Researcher: The target is an immunoglobulin domain-containing protein from Butyricimonas, possibly a single domain of it: MKKKILFVLVLFFMLAGFDGESRIVEHNGVNLQERFSVDYEAPEIVEKPKVRVSESGNLITMEVRFKGNPAPSVTWYHNLREIIDNAGDRYTIRVFADDYGTITTVLEIENPGLEDDGFYKIRLKNKAGETTATIRLAFGEEV

The starting design is a 79-residue minibinder: MSEEEEERLKLLREFYDLLKKEFPGEDISAEEVKDGKELRVKFEDGDEIEIPAEASYKIPLPGGRYVFAAIFDYERRRR

Predicted starting complex, target first:
């Protein structure tokens, strides 16, 4: 339910169009543009990215939490190659938001191994700017 | 220098090499600061960022394996 409230606000903005003057609808003598002004905010990572490994070792999770307005696009890279969600059935990308505008993206790697060694980059971009963070995963064996 | 410090510096240099590929045609430079705990990166426009390496850690995996993770949290805004 809380995500539906966020989606309704975003949908309302999109349905009002991109031309600010053309999307103004007055209600009760109040200029709705002034009440619903949108202040664009460049993407900002709001806490240090987190890496977790499941107890079984069969799942690595990389989590990034961020804000931005409009909601930033999310792109993950492995060694400068874009990761396509669910490609090869081992990489899953999730994106979700809370009611307060904080957005979380998660990259999940199933059955991690040497082929997953390298650099993982998250790129967050909207019309106001972009930001990135990078995680290095290195795999090894105990001697 | 300890083996852990050597590995951290190696990861910082690997990250610098990745940044150079990320910004091709831009002359960027880097130096180790705070006794090798951070990498200071300077961009052509005079912008600077500092990337701490102290977020690295080692996570054990089954079968005598491990994964070593280092997090390079930085921001450079573009128009």
């Amino acid at each position: 339910m809380k995500k539906k409230i966020l989606f309704v606000l975003v949908l309302f903005f999109m349905l009002a169009g991109f031309d600010g003057e053309s999307r103004i609808v007055e209600h009760n003598g109040v200029n709705l543009q002034e009440r619903f002004s949108v202040d664009y905010e460049a993407p900002e990572i709001v806490e240090k990215p987190k890496v977790r490994v499941s107890e079984s070792g069969n799942l690595i999770t990389m989590e990034v939490r961020f804000k931005g307005n409009p909601a930033p696009s999310v792109t993950w890279y492995h060694n400068l190659r874009e990761i396509i969600d669910n490609a090869g059935d081992r990489y899953t990308i999730r994106v979700f938001a809370d009611d307060y505008g904080t957005i979380t993206t998660v990259l999940e790697i199933e059955n991690p191994g040497l082929e997953d060694d390298g650099f993982y980059k998250i790129r967050l971009k909207n019309k106001a700017g972009e930001t990135t963070a990078t995680i290095r995963l290195a795999f090894g064996e105990e001697v | 220098m300890s083996e852990e410090e050597e590995e951290r510096l190696k990861l910082l240099r690997e990250f610098y090499d990745l940044l150079k590929k990320e910004f091709p045609g831009e002359d960027i430079s880097a130096e180790e600061v705070k006794d090798g705990k951070e990498l200071r990166v300077k961009f052509e426009d005079g912008d600077e960022i500092e990337i701490p390496a102290e977020a690295s850690y080692k996570i054990p995996l089954p079968g005598g394996r491990y994964v070593f993770a280092a997090i390079f949290d930085y921001e450079r805004r573009r128009r």

How does it sit on the target?

Modeller: It has no reliably predicted placement. All the structures and binding outcomes here are computed from models of the complex, not measured.

Researcher: Call the best design so far the parent. What comes of changing the binder's Tyr66 to His and Arg77 to Asn?

Modeller: The pair is expected to make little difference, so the parent stays. Position 66 is on strand 5 and 77 is in a loop, but neither design docks clearly enough to read contacts.

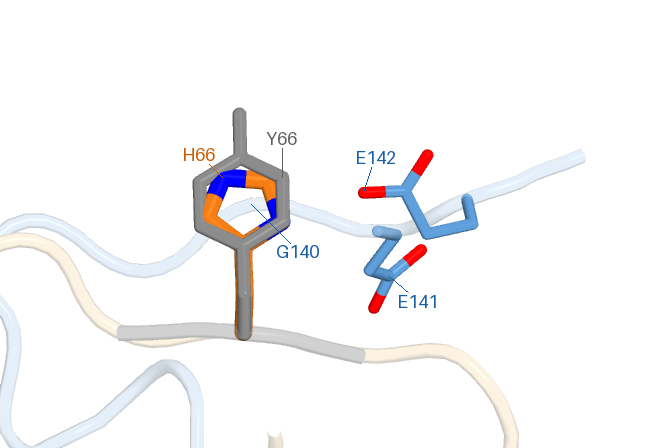
Tyr66 to His near target Gly140, Glu141 and Glu142, with the old side chain gray, the new one orange and target residues blue. Here and below, any dashes link polar atoms that lie close in one sampled model; the text goes by what most predictions agree on, which may be fewer bonds.

Researcher: What about Lys21 to Leu in helix 1, with Arg76 to Glu in a loop?

Modeller: That is expected to hurt, and the candidate is dropped. Its placement remains uncertain, so contacts offer no explanation.

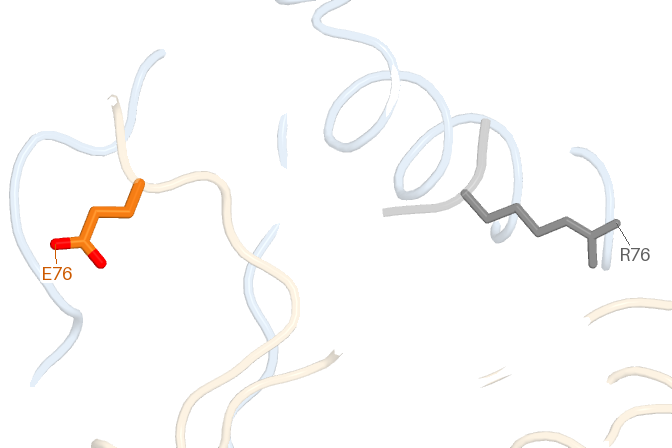
Arg76 to Glu, with the old binder overlaid on the new pose and no target residue close enough to draw.

Researcher: And Leu61 to Phe and Pro62 to Leu on strand 4, plus Arg78 to His in a loop?

Modeller: These are also expected to hurt and are set aside. Again, there is no dependable pose to interpret.

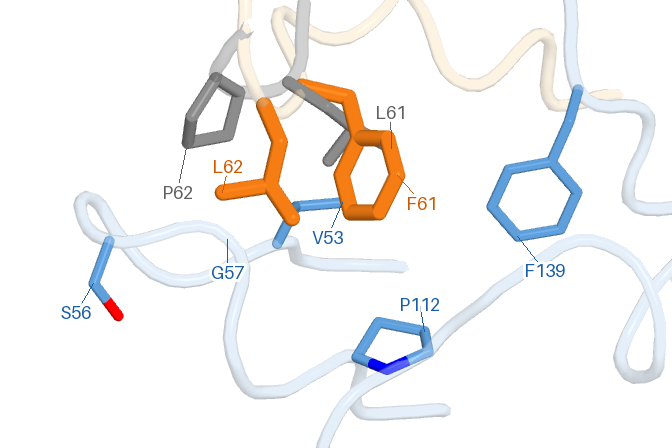
Leu61 to Phe and Pro62 to Leu, near target Val53, Ser56, Gly57 and Phe139.

Researcher: On strand 5, how do Phe68 to Tyr and Ile71 to Tyr fare?

Modeller: No real effect is expected, so neither is kept. Contacts do emerge: binder Tyr68 forms a backbone hydrogen bond with target Ala138, and Tyr71 rests against the target's Lys48, Pro49 and Ala133.

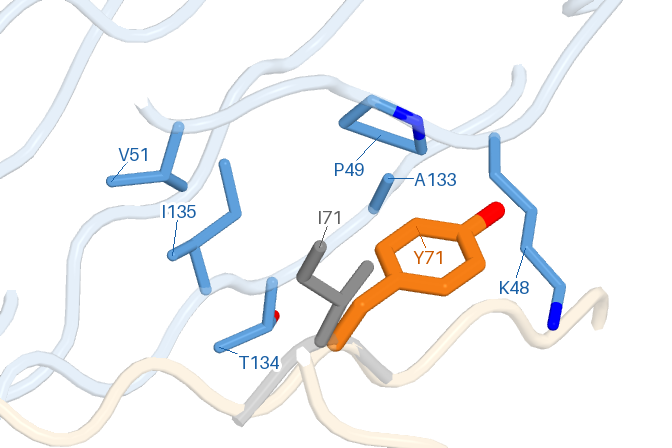
Ile71 to Tyr, near target Lys48, Pro49 and Ala133.

Researcher: What about Phe23 to Tyr, Ala55 to Glu and Phe72 to Trp?

Modeller: Together they are expected to help, and this candidate becomes the parent. Trp72, on strand 5, pairs its backbone with target Thr134 and lies against that residue and Arg136. Glu55, on strand 4, meets target Lys48, while Tyr23, in a loop, only grazes target Lys121. The broad tryptophan ring may steady the strand pairing, though no change can be credited separately.

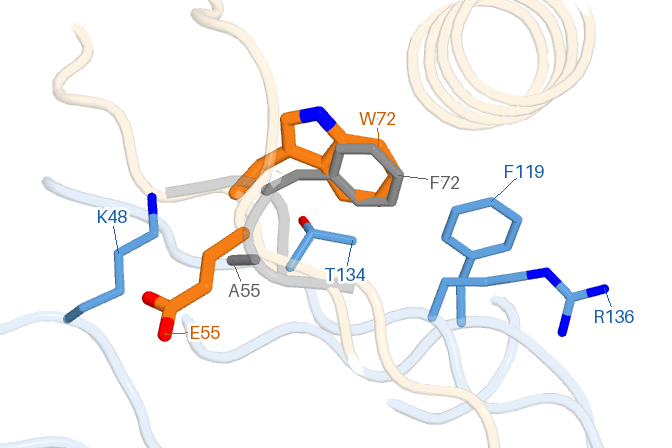
Phe72 to Trp and Ala55 to Glu, with target Lys48, Phe119, Thr134 and Arg136.

Researcher: From there, Leu11 to Ile, Tyr57 to Glu and Ile71 to Leu?

Modeller: This set is expected to hurt, so the parent stands. On strand 4, Tyr57 packs against target Val51 and hydrogen-bonds to its backbone, whereas Glu hardly reaches it. Leu71 keeps target Pro49 but loses Lys48 and Ile135, and position 11 loses a faint touch on target Arg136. A looser fit at 57 and 71 may outweigh contacts gained elsewhere.

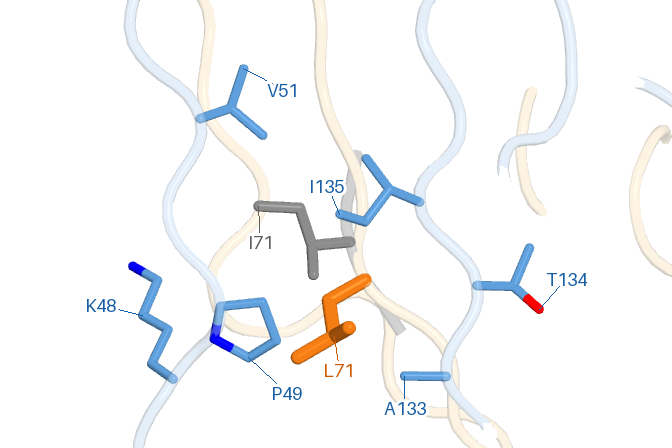
Ile71 to Leu, near target Lys48, Pro49, Val51 and Ile135.

Researcher: And Glu7 to Met with Leu11 to Ile, both in helix 1?

Modeller: That pairing is expected to help, and both carry forward. Ile11 now packs against target Arg136, which Leu only brushes, while neither residue at 7 makes lasting contact. Binder Lys58 also gains a salt bridge to target Glu142, and Val67 meets target Leu137. The previous candidate has those gains too, so they cannot be the whole explanation.

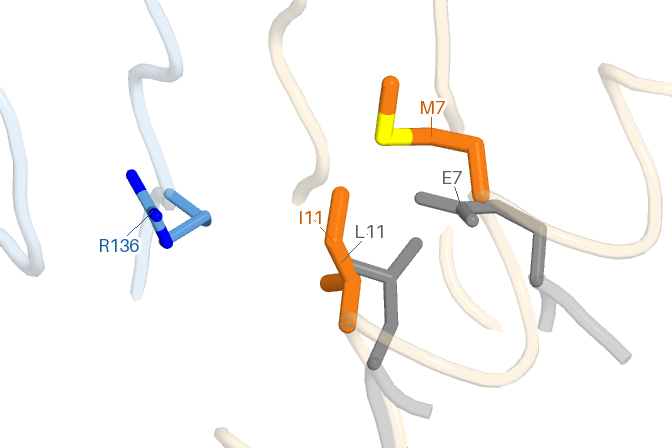
Leu11 to Ile and Glu7 to Met, with target Arg136.

Researcher: What happens with Glu22 to Asp in helix 1 and Asp73 to Asn on strand 5?

Modeller: They are expected to hurt and are discarded. The shorter Asp22 keeps the salt bridge to target Lys121 but loses the packing. Neutral Asn73 gives up the salt bridge to target Lys48 and only skims the target's Ile45 and Thr132. Both reach and charge may matter beside these lysines.

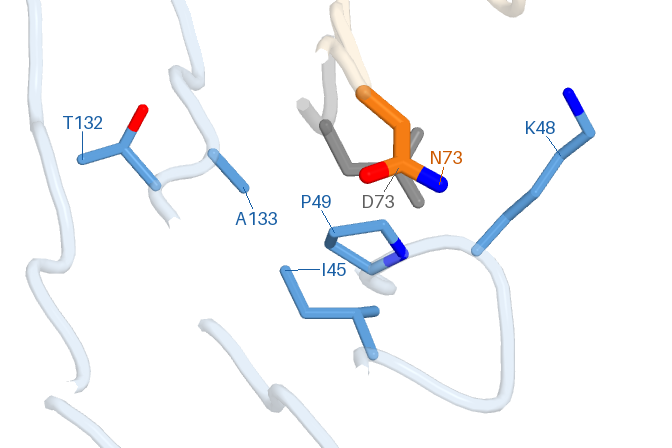
Asp73 to Asn, near target Ile45, Lys48, Thr132 and Ala133.

Researcher: How about the loop changes Glu44 to Asp and Arg79 to Ala?

Modeller: They are expected to help, giving a new parent. Neither position holds a target contact before or after, so any benefit seems indirect. Binder Tyr74 gains a hydrogen bond to target Thr134, and binder Lys10 no longer sits near the like charge of target Arg136.

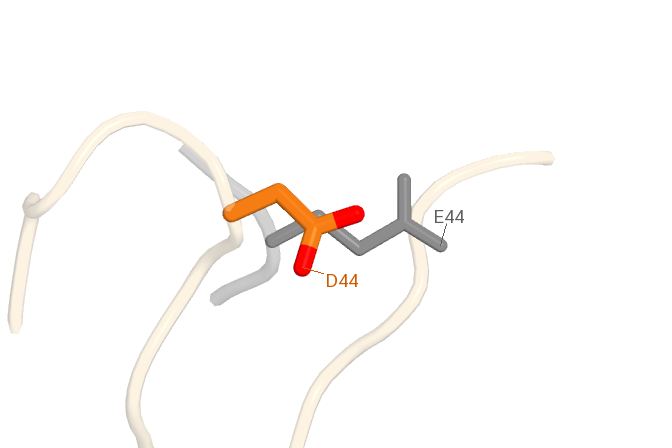
Glu44 to Asp, with no target residue near enough to show.

Researcher: In helix 1, what of Leu12 to Arg and Phe15 to Leu?

Modeller: These are expected to help as well, and both are kept. Position 12 has no steady contact either way, and Leu15 retains target Phe119 while losing Thr134. Binder Tyr74 trades packing against target Thr132 for a backbone hydrogen bond to it. The contacts do not clearly explain the gain.

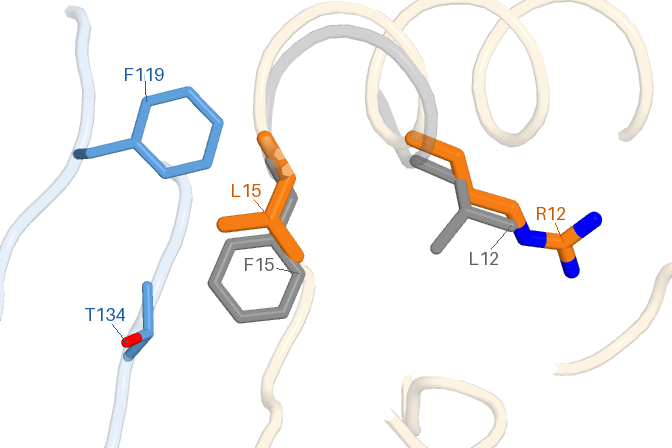
Phe15 to Leu and Leu12 to Arg, with target Phe119 and Thr134.

Researcher: Take Tyr57 to Glu, Ile71 to Leu and Trp72 to Val together.

Modeller: That is expected to hurt badly, so the parent stays. Glu57 loses its hold on the target, and Leu71 loses target Val51 and Ile135. Val72 keeps the backbone bond to target Thr134 but no longer reaches Phe119 or Arg136. Thinner packing along both binder strands is a plausible cause.

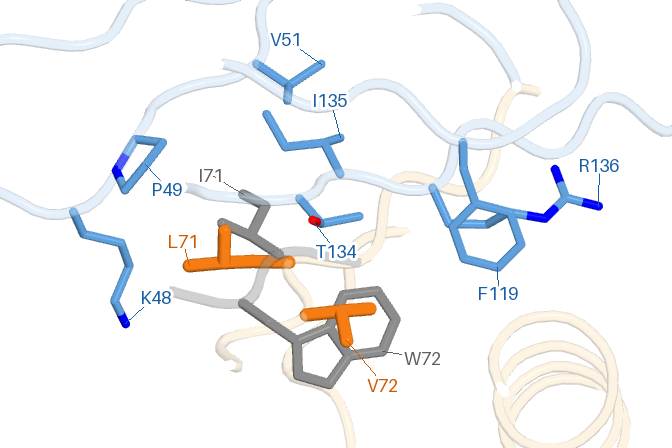
Ile71 to Leu and Trp72 to Val, near target Val51, Phe119, Thr134, Ile135 and Arg136.

Researcher: And Glu14 to Asp with Trp72 to Val?

Modeller: This candidate is expected to hurt binding and is not kept. Asp14, in helix 1, preserves the salt bridge to target Arg136, while Val72 again loses target Phe119 and Arg136. Strand 4 also sheds contacts with target Val51 and Ser56. The missing ring is the likelier cause, though it is not isolated.

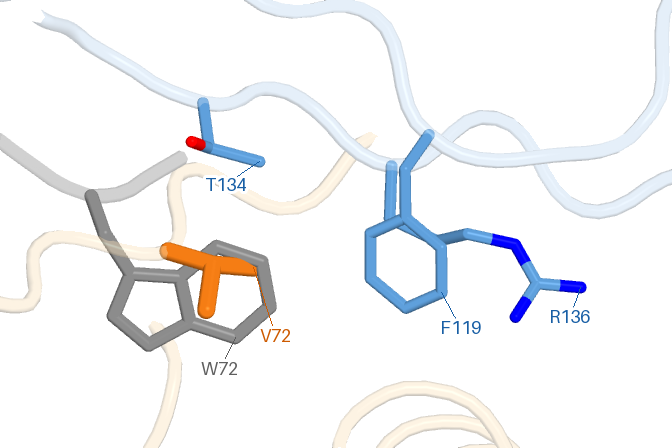
Trp72 to Val, with target Phe119, Thr134 and Arg136.

Researcher: What about Tyr57 to Phe and Tyr66 to Arg?

Modeller: Those are expected to hurt a great deal, and the parent remains. Phe57 lacks the hydroxyl that presumably bonds to target Val51, and it loses steady contact altogether. Arg66 keeps the backbone bond to target Gly140, but not the tyrosine's packing across Gly140, Glu141 and Glu142.

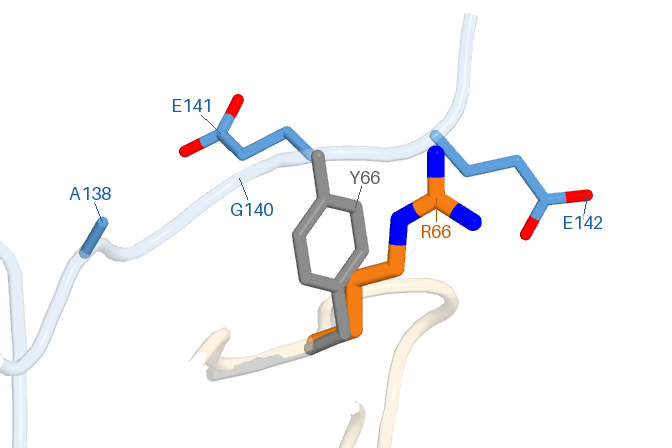
Tyr66 to Arg, near target Ala138, Gly140, Glu141 and Glu142.

Researcher: How do Glu14 to Gln and Val67 to Gly fare?

Modeller: They are expected to hurt severely and are dropped. The binder no longer has a reliable placement. In the parent, Glu14 pairs with target Arg136, and Val67 covers target Leu137 and Phe139. Glutamine removes the charge, while glycine removes a hydrophobic side chain and may loosen strand 5, so either could be responsible.

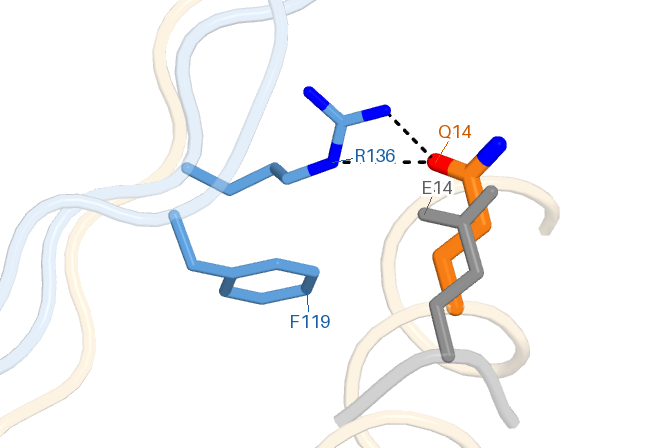
Glu14 to Gln, with target Phe119 and Arg136.

Researcher: And Tyr57 to Trp with Ala70 to Ser?

Modeller: The combination is expected to hurt greatly, leaving the parent in place. Trp57 still touches target Val51 but loses the hydrogen bond, suggesting that a ring alone is not enough. Ser70, on strand 5, keeps the backbone bond to target Arg136, although its added polarity could carry a cost.

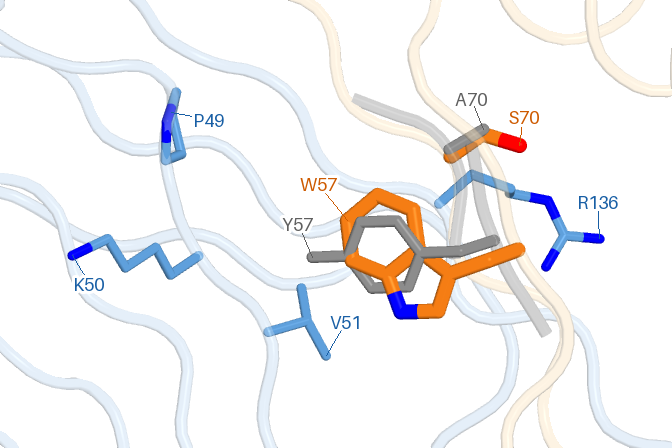
Ala70 to Ser and Tyr57 to Trp, near target Pro49, Lys50, Val51 and Arg136.

Researcher: What about Glu14 to Asp, Glu50 to Val and Trp72 to Val?

Modeller: These are expected to hurt, so none is adopted. Position 50, on strand 3, makes no lasting contact either way, and Asp14 keeps its salt bridge. Val72 once more loses target Phe119 and Arg136, and binder Asp73 loses its bridge to target Lys48. Both losses may contribute.

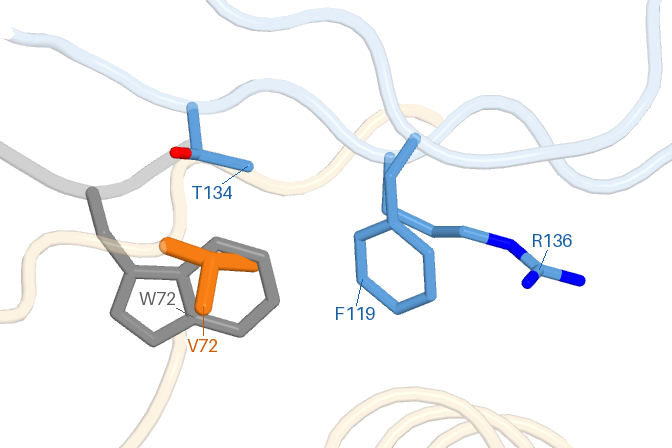
Trp72 to Val, beside target Phe119, Thr134 and Arg136.

Researcher: Which design comes out best overall?

Modeller: The current parent, which is predicted to bind far better than the start. It carries Glu7 to Met, Leu11 to Ile, Leu12 to Arg, Phe15 to Leu, Phe23 to Tyr, Glu44 to Asp, Ala55 to Glu, Phe72 to Trp and Arg79 to Ala.

Its sequence is: MSEEEEMRLKIRRELYDLLKKEYPGEDISAEEVKDGKELRVKFDDGDEIEIPAEESYKIPLPGGRYVFAAIWDYERRRA

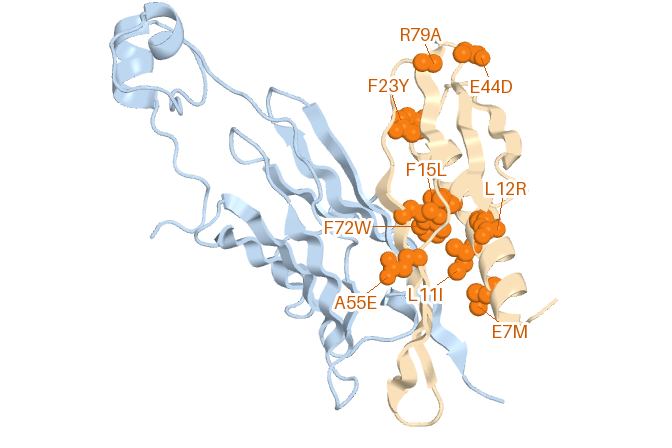
The final complex, with the target pale blue, the binder pale orange and side chains that differ from the start as orange spheres.

Researcher: So what does this target want from a binder?

Modeller: The predictions favor a strand, here binder residues 66 to 74, that pairs its backbone along the target from Gly140 to Thr132. Its preferred side chains are aromatic at Tyr66 and Trp72, and branched and hydrophobic at Val67 and Ile71. Alongside, Tyr57 gives target Val51 both packing and a hydrogen bond, while binder Leu15 and Leu18 cover target Phe119.

They also favor complementary charges, with binder Glu14, Glu22 and Asp73 facing target Arg136, Lys121 and Lys48 respectively, and binder Lys58 facing target Glu142.

Because the changes come in groups, each position's role is an inference. With that caution, the predictions argue against replacing Tyr57, shrinking Trp72, putting leucine at 71, stripping the packing at 66 or 67, or neutralizing the acids at 14 and 73.